Side-chain swaps in a nanobody against a plant acylphosphatase

This site on an acylphosphatase from a flowering plant (Magnoliopsida) posed a problem of mixed chemistry. Its helices and loops set aromatic rings and prolines among acidic and basic side chains, so a binder had to cover nonpolar surface without leaving polar groups cut off from both water and partners. All structures and binding effects described here were computed predictions rather than measurements.

Target sequence: MFPSTSAAAPRLALTPRSVAAARRAMASGTTTPPPPSPPNPKAVRVVVKGRVQGVFFRDWTVETARALGLAGWVRNRRDGTVEALLSGEPSKVDEMVSRRLPVGPPAAAVTAVLPSPADPVDPAEGFSRKPTA

Starting nanobody (VHH) sequence: EVQLVESGGGLVQPGGSLTLSCAASGFTYDKYLNAWYRQAPGKKRELVAARLSRGGKAYMDSVKGRFTISRDNAKNSVYLQMNSLRAEDTAVYYCARQDIPADPGIPLKYSWGQGTLVTVSS

Numbering ran sequentially along each chain, not by an antibody scheme. Every swap was made in the binder, and each design was built on and compared with the current lead, initially the starting nanobody.

The predicted effect of P107->L in CDR3 was a reduction in binding. Neither this design nor the starting one could be placed reliably on the target, so contacts offered no explanation. Proline was kept.

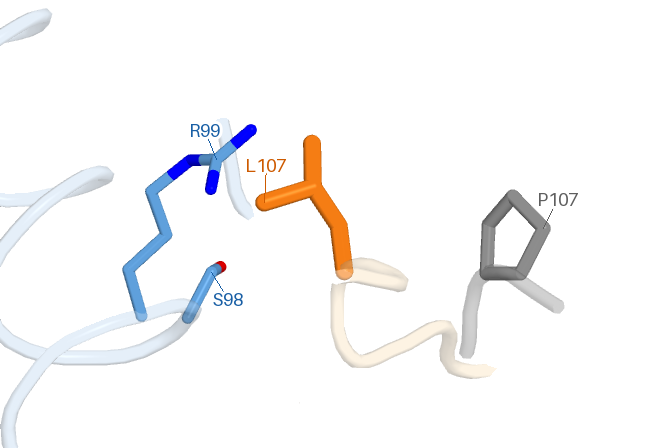
P107->L near target S98 and R99, with the old binder laid onto the new pose, the old side chain gray, the new one orange and target residues blue. These views use one predicted model apiece and draw its polar contacts as dashes; some don't hold up in repeat predictions, and the text doesn't count them.

Together, G56->S and K57->T in CDR2 boosted predicted binding. The binder now took a defined position, in which its S56 grazed target F56 and D59 while its T57 made no lasting contact. Serine may have stiffened the loop or offered the aspartate a polar partner, but the lysine's charge was removed at the same time, so neither swap could be credited alone. This design became the current lead.

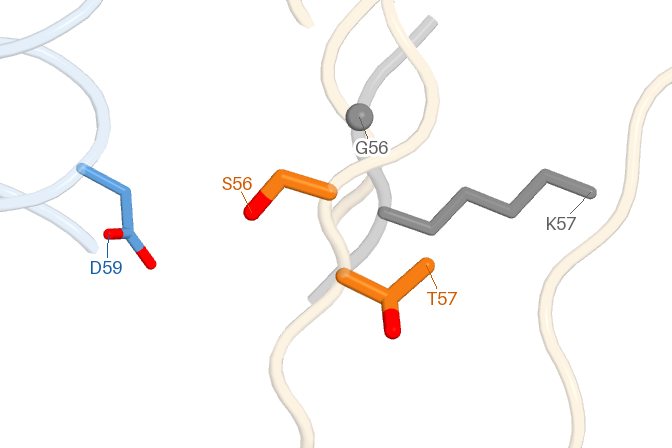
G56->S and K57->T, shown with target D59.

With L33->K in CDR1, the modelled complex seemed far more loosely bound. Leucine had rested against target F56 and W60, whereas the lysine design found no dependable placement. A charged amine was probably costly to bury against those aromatic rings. Leucine stayed.

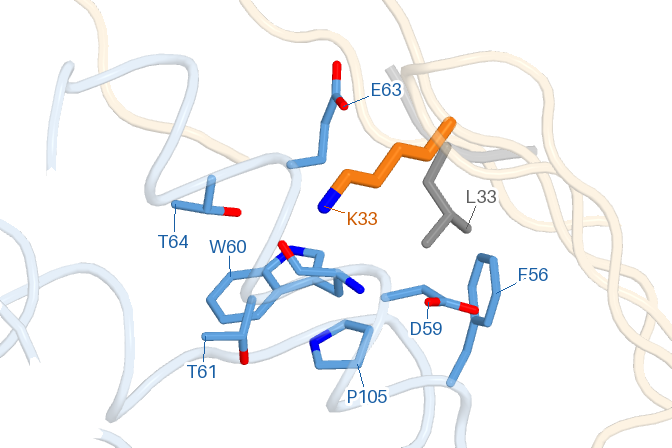
L33->K laid onto the earlier design's pose, among target residues including F56, W60 and E63.

The CDR3 swap I106->R hurt predicted binding and was dropped. Isoleucine had only brushed target E95 and R100, and with arginine the binding mode became uncertain. Arginine could in principle pair with the glutamate or be repelled by the target's own arginine, but such light contacts left the cause unclear.

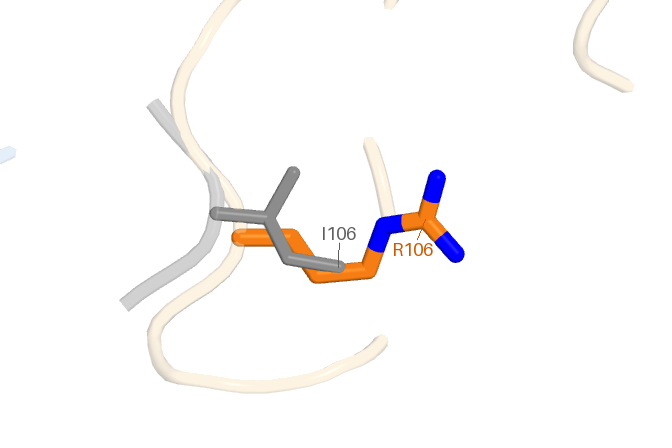
I106->R, with no target residue close enough to be drawn.

K31->Y in CDR1 made for a far better binder in the prediction. Lysine had formed a salt bridge with target E63 and touched A67, while tyrosine lay against target E63, R66 and A67. A broad, neutral ring plausibly covered this helix better and avoided placing a positive charge near target R66. Elsewhere, backbone hydrogen bonds appeared from binder S53 and R54 to target E63, and from binder I106 to target R100. In exchange, binder L47 left target V55, and binder Y110 lost its hydrogen bonds to the backbone of target V103 and P105. This design became the current lead.

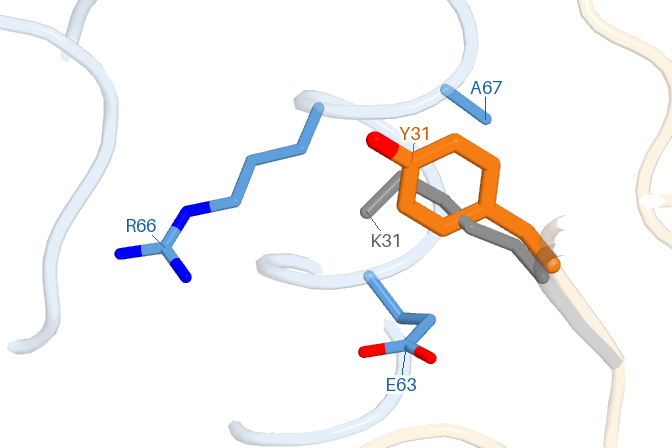
K31->Y beside target E63, R66 and A67, with the old binder laid onto the new pose.

For the CDR3 pair Q98->I and A102->K, the computed consequence was a large loss of binding. Binder Q98 had hydrogen-bonded to target W60 and the backbone of target G104, and the backbone of binder A102 to target K92. The new design had no reliable placement. Isoleucine lacked the amide for glutamine's bonds, and the lysine may have been repelled by target K92, so either swap could have been responsible. Neither was kept.

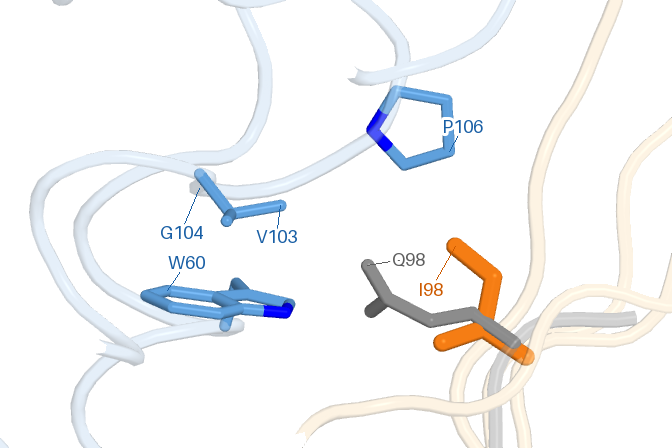
Q98->I laid onto the earlier design's pose, with target W60, V103, G104 and P106.

Judged against the current lead, the predicted effect of P101->W in CDR3 was a large reduction in binding. The position kept its backbone hydrogen bond to target R100, but the binder shifted, and target E63 lost both its packing with binder Y31 and its hydrogen bonds with binder S53. Replacing a compact, rigid residue with a bulky one apparently disturbed the other binding loops. Proline was retained.

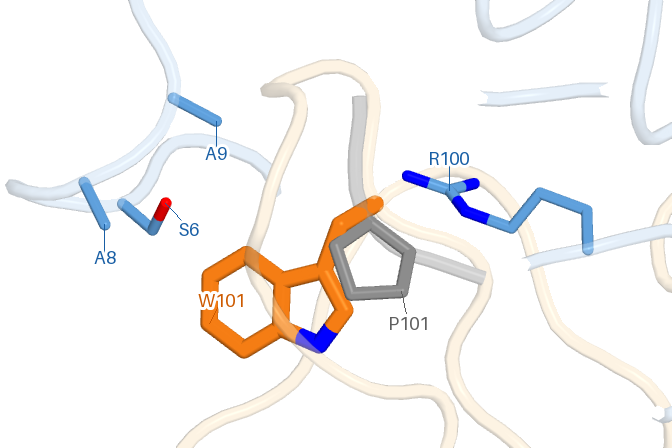
P101->W near target S6, A8, A9 and R100, with the old binder laid onto the new pose.

In this binder, P104->Y in CDR3 sharply reduced predicted binding. Proline had sat against target K92 and E95. Tyrosine kept those neighbors and also reached target S91, but the backbone hydrogen bond from binder I106 to target R100 disappeared. The loop shape set by proline probably mattered more than the extra contact, and the swap was dropped.

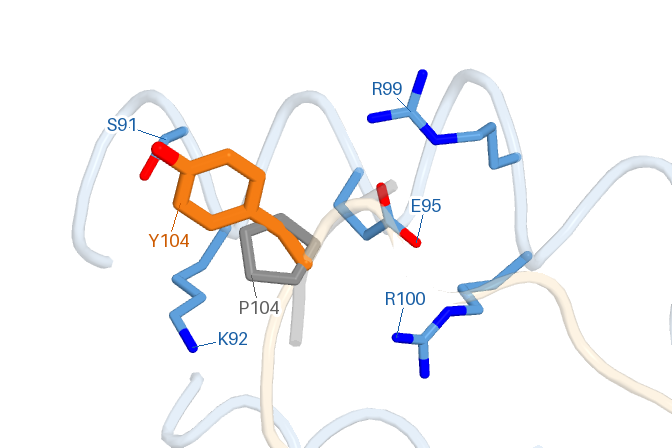
P104->Y near target S91, K92, E95 and R100, with the old binder laid onto the new pose.

With L33->Y in CDR1, the computed complex seemed much more loosely bound. Tyrosine touched target F56 and P106, as leucine did in the current lead, but the binder moved. Hydrogen bonds were lost from binder Q98 to the backbone of target G104 and from the backbone of binder I106 to target R100. Binder R54 did move away from the like charge of target R66, evidently without compensating. The ring may have been too large for this space, and leucine stayed.

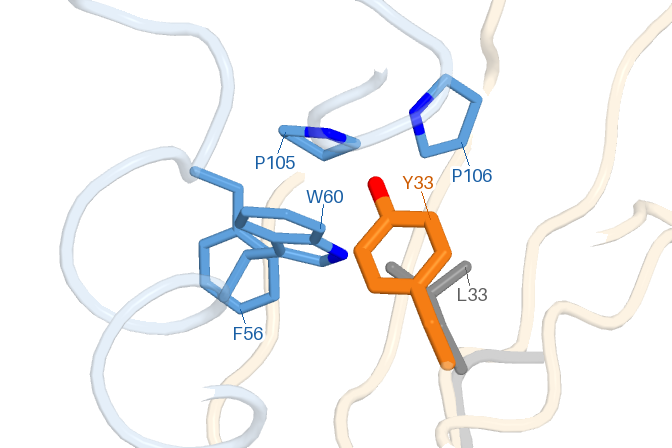
L33->Y with target F56, W60, P105 and P106.

Binding was computed for L33->M in CDR1 with D103->W in CDR3, and the pair hurt it. Methionine kept leucine's contacts with target F56 and P106 and added P105, while tryptophan preserved aspartate's backbone hydrogen bond to target R100. The binder nevertheless shifted, its W112 meeting target P3 and its I106 losing the backbone bond to target R100. The effects of the swaps could not be separated, and neither was carried forward.

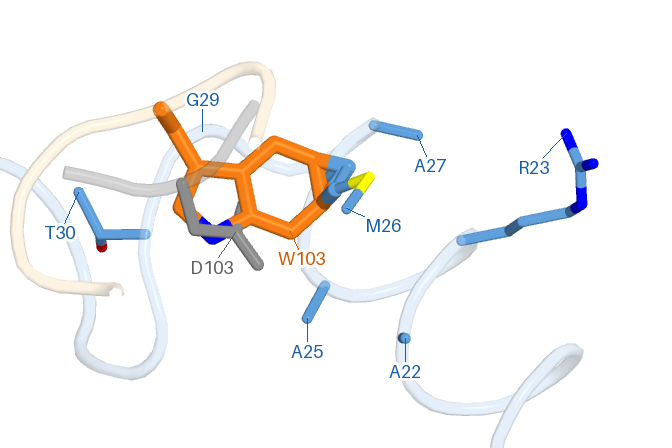
D103->W near target residues including A22, R23 and M26, with the old binder laid onto the new pose.

L52->F in CDR2 made for a worse binder in the prediction. Leucine had spanned target F56, D59, W60 and E63, and phenylalanine kept all but F56. Binder L33 also lost target F56, while binder Y31 packing and the binder S53 backbone bond were lost at target E63. New contacts from binder L47 to target V55 and F56, and a hydrogen bond from binder Y110 to the backbone of target V103, did not make up the difference. The smaller, branched leucine seemed to seat its neighbors better and was kept.

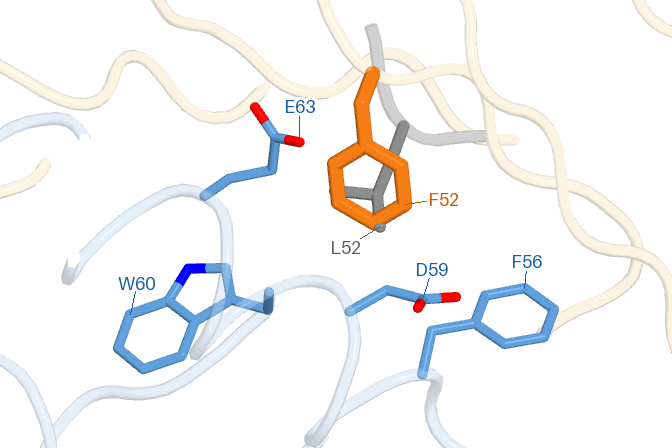
L52->F with target F56, D59, W60 and E63.

For P107->N in CDR3, the expected consequence was a large loss of binding. Proline had made no persistent contact with the target, yet without it the binder could not be placed with confidence. Since leucine had also fared worse here, proline may have worked indirectly by restricting the loop's backbone. It remained in the current lead.

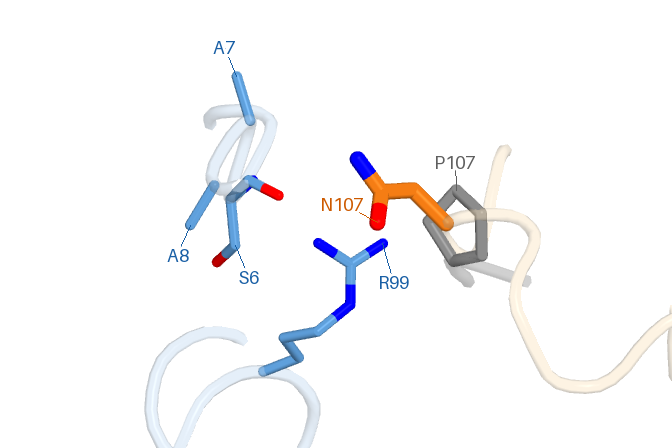
P107->N laid onto the earlier design's pose, near target S6, A7, A8 and R99.

The predicted effect of P104->D in CDR3 was a large reduction in binding. Proline's packing against target K92 and E95 gave way to an unresolved binding mode. Aspartate might have been repelled by target E95, but the poor showing of neutral tyrosine suggested a shared cause in the loss of proline's rigid ring. The swap was not kept.

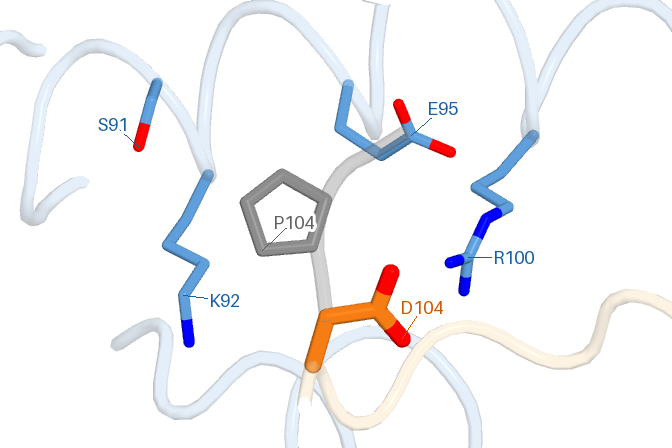
P104->D laid onto the earlier design's pose, with target S91, K92, E95 and R100.

In CDR3, Y110->L boosted predicted binding. Both side chains lay against target P106, so the contacts did not explain the gain. Tyrosine had already lost its hydrogen bonds to the target when K31->Y came in, and a smaller nonpolar residue may have suited the remaining packing role. This design became the current lead.

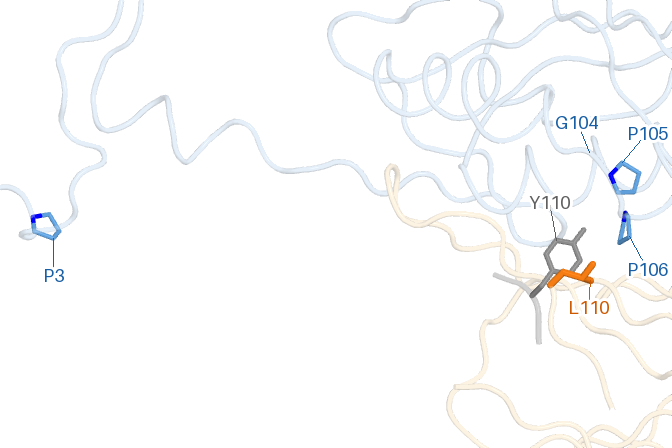
Y110->L with target P3, G104, P105 and P106.

With Q98->A in CDR3, the modelled complex seemed far more loosely bound. Glutamine had hydrogen-bonded to target W60 and the backbone of target G104 while leaning on target P106, and the alanine design had no settled placement. This swap tested the position alone and suggested that glutamine's reach and amide mattered, consistent with the earlier design containing Q98->I. Glutamine stayed.

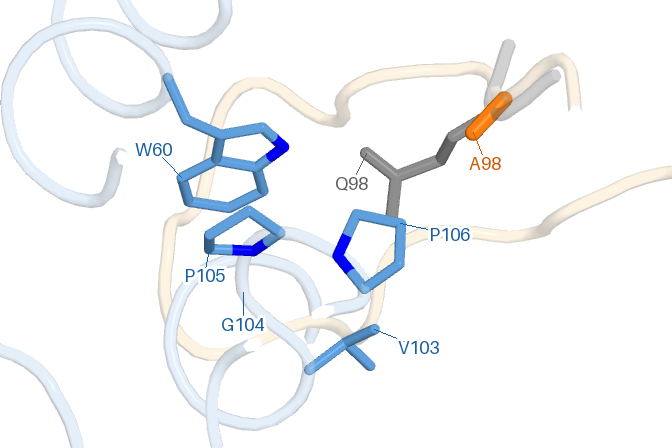
Q98->A laid onto the earlier design's pose, with target W60 and V103 through P106.

The CDR3 swap I100->N badly hurt predicted binding and was dropped. Isoleucine had nestled against target T64, whereas asparagine left the binder's position uncertain. An amide was probably a poor substitute for hydrocarbon here, being costly to strip of water without a hydrogen-bond partner.

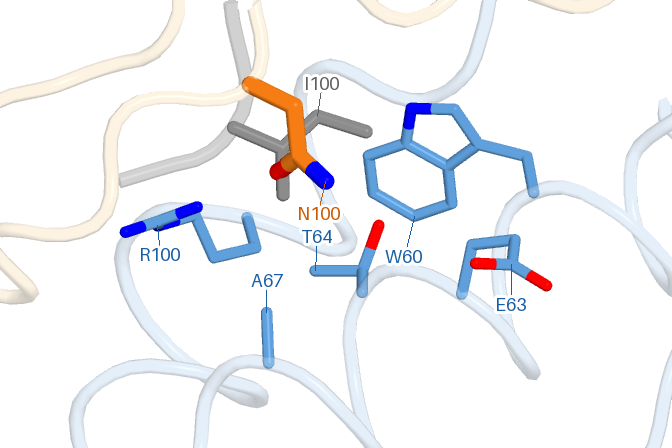
I100->N with target W60, E63, T64, A67 and R100.

At the same position, I100->D made for a far worse binder in the prediction. Again no trustworthy arrangement replaced the one with isoleucine against target T64. Nearby target E63 may have repelled the charge, but the asparagine result pointed to lost nonpolar packing as the common cause. Isoleucine was retained.

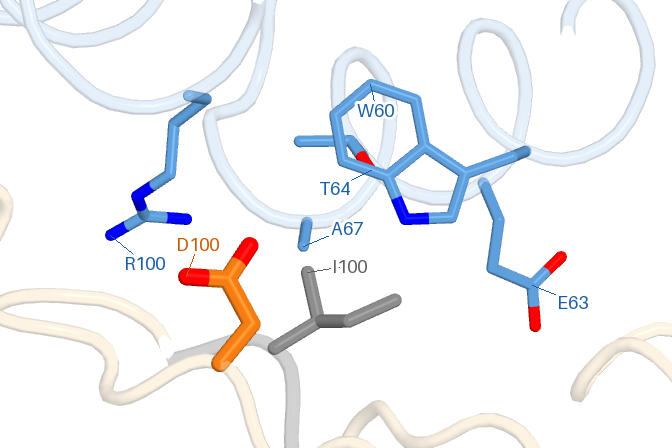
I100->D laid onto the earlier design's pose, with target W60, E63, T64, A67 and R100.

The best design overall carried K31->Y, G56->S, K57->T and Y110->L. It had a confidently modelled interface and was predicted to bind far better than the starting nanobody.

Final sequence: EVQLVESGGGLVQPGGSLTLSCAASGFTYDYYLNAWYRQAPGKKRELVAARLSRGSTAYMDSVKGRFTISRDNAKNSVYLQMNSLRAEDTAVYYCARQDIPADPGIPLKLSWGQGTLVTVSS

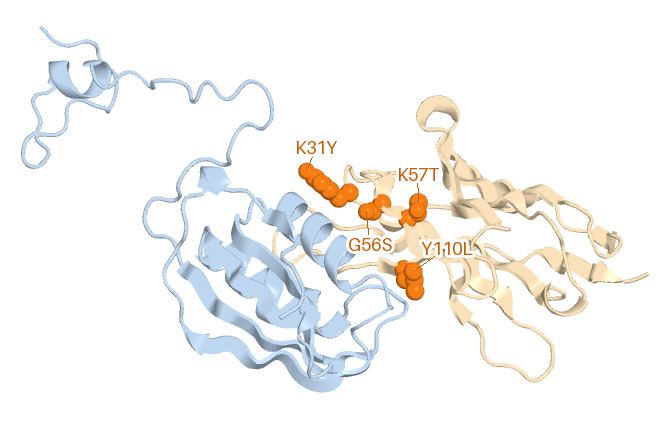
The whole final complex, with the target pale blue, the binder pale orange and the side chains that differ from the start as orange spheres.

In CDR1 and CDR2, the predictions favored tyrosine over lysine at binder position 31, against target E63, R66 and A67, and leucines at binder positions 33 and 52, around target F56. Small polar residues complemented that packing, with binder S53 hydrogen-bonded to target E63 and binder S56 to target D59, although S56 was only introduced together with T57. In CDR3, they favored glutamine at 98 to link target W60 and G104, nonpolar isoleucine at 100 against target T64, and leucine at 110 against target P106. Prolines were preferred at binder positions 101, 104 and 107, probably because they shaped a loop that used its backbone to hydrogen-bond to target E95 and R100.

The predictions argued against larger aromatic rings at binder positions 33 and 52, positive charge at 33 and 106, polar side chains at 100, and removal of either the Q98 amide or those prolines. Overall, they favored side chains that fitted closely while preserving the hydrogen bonds to target E63 and R100 over bulkier ones that added contact at the expense of those bonds.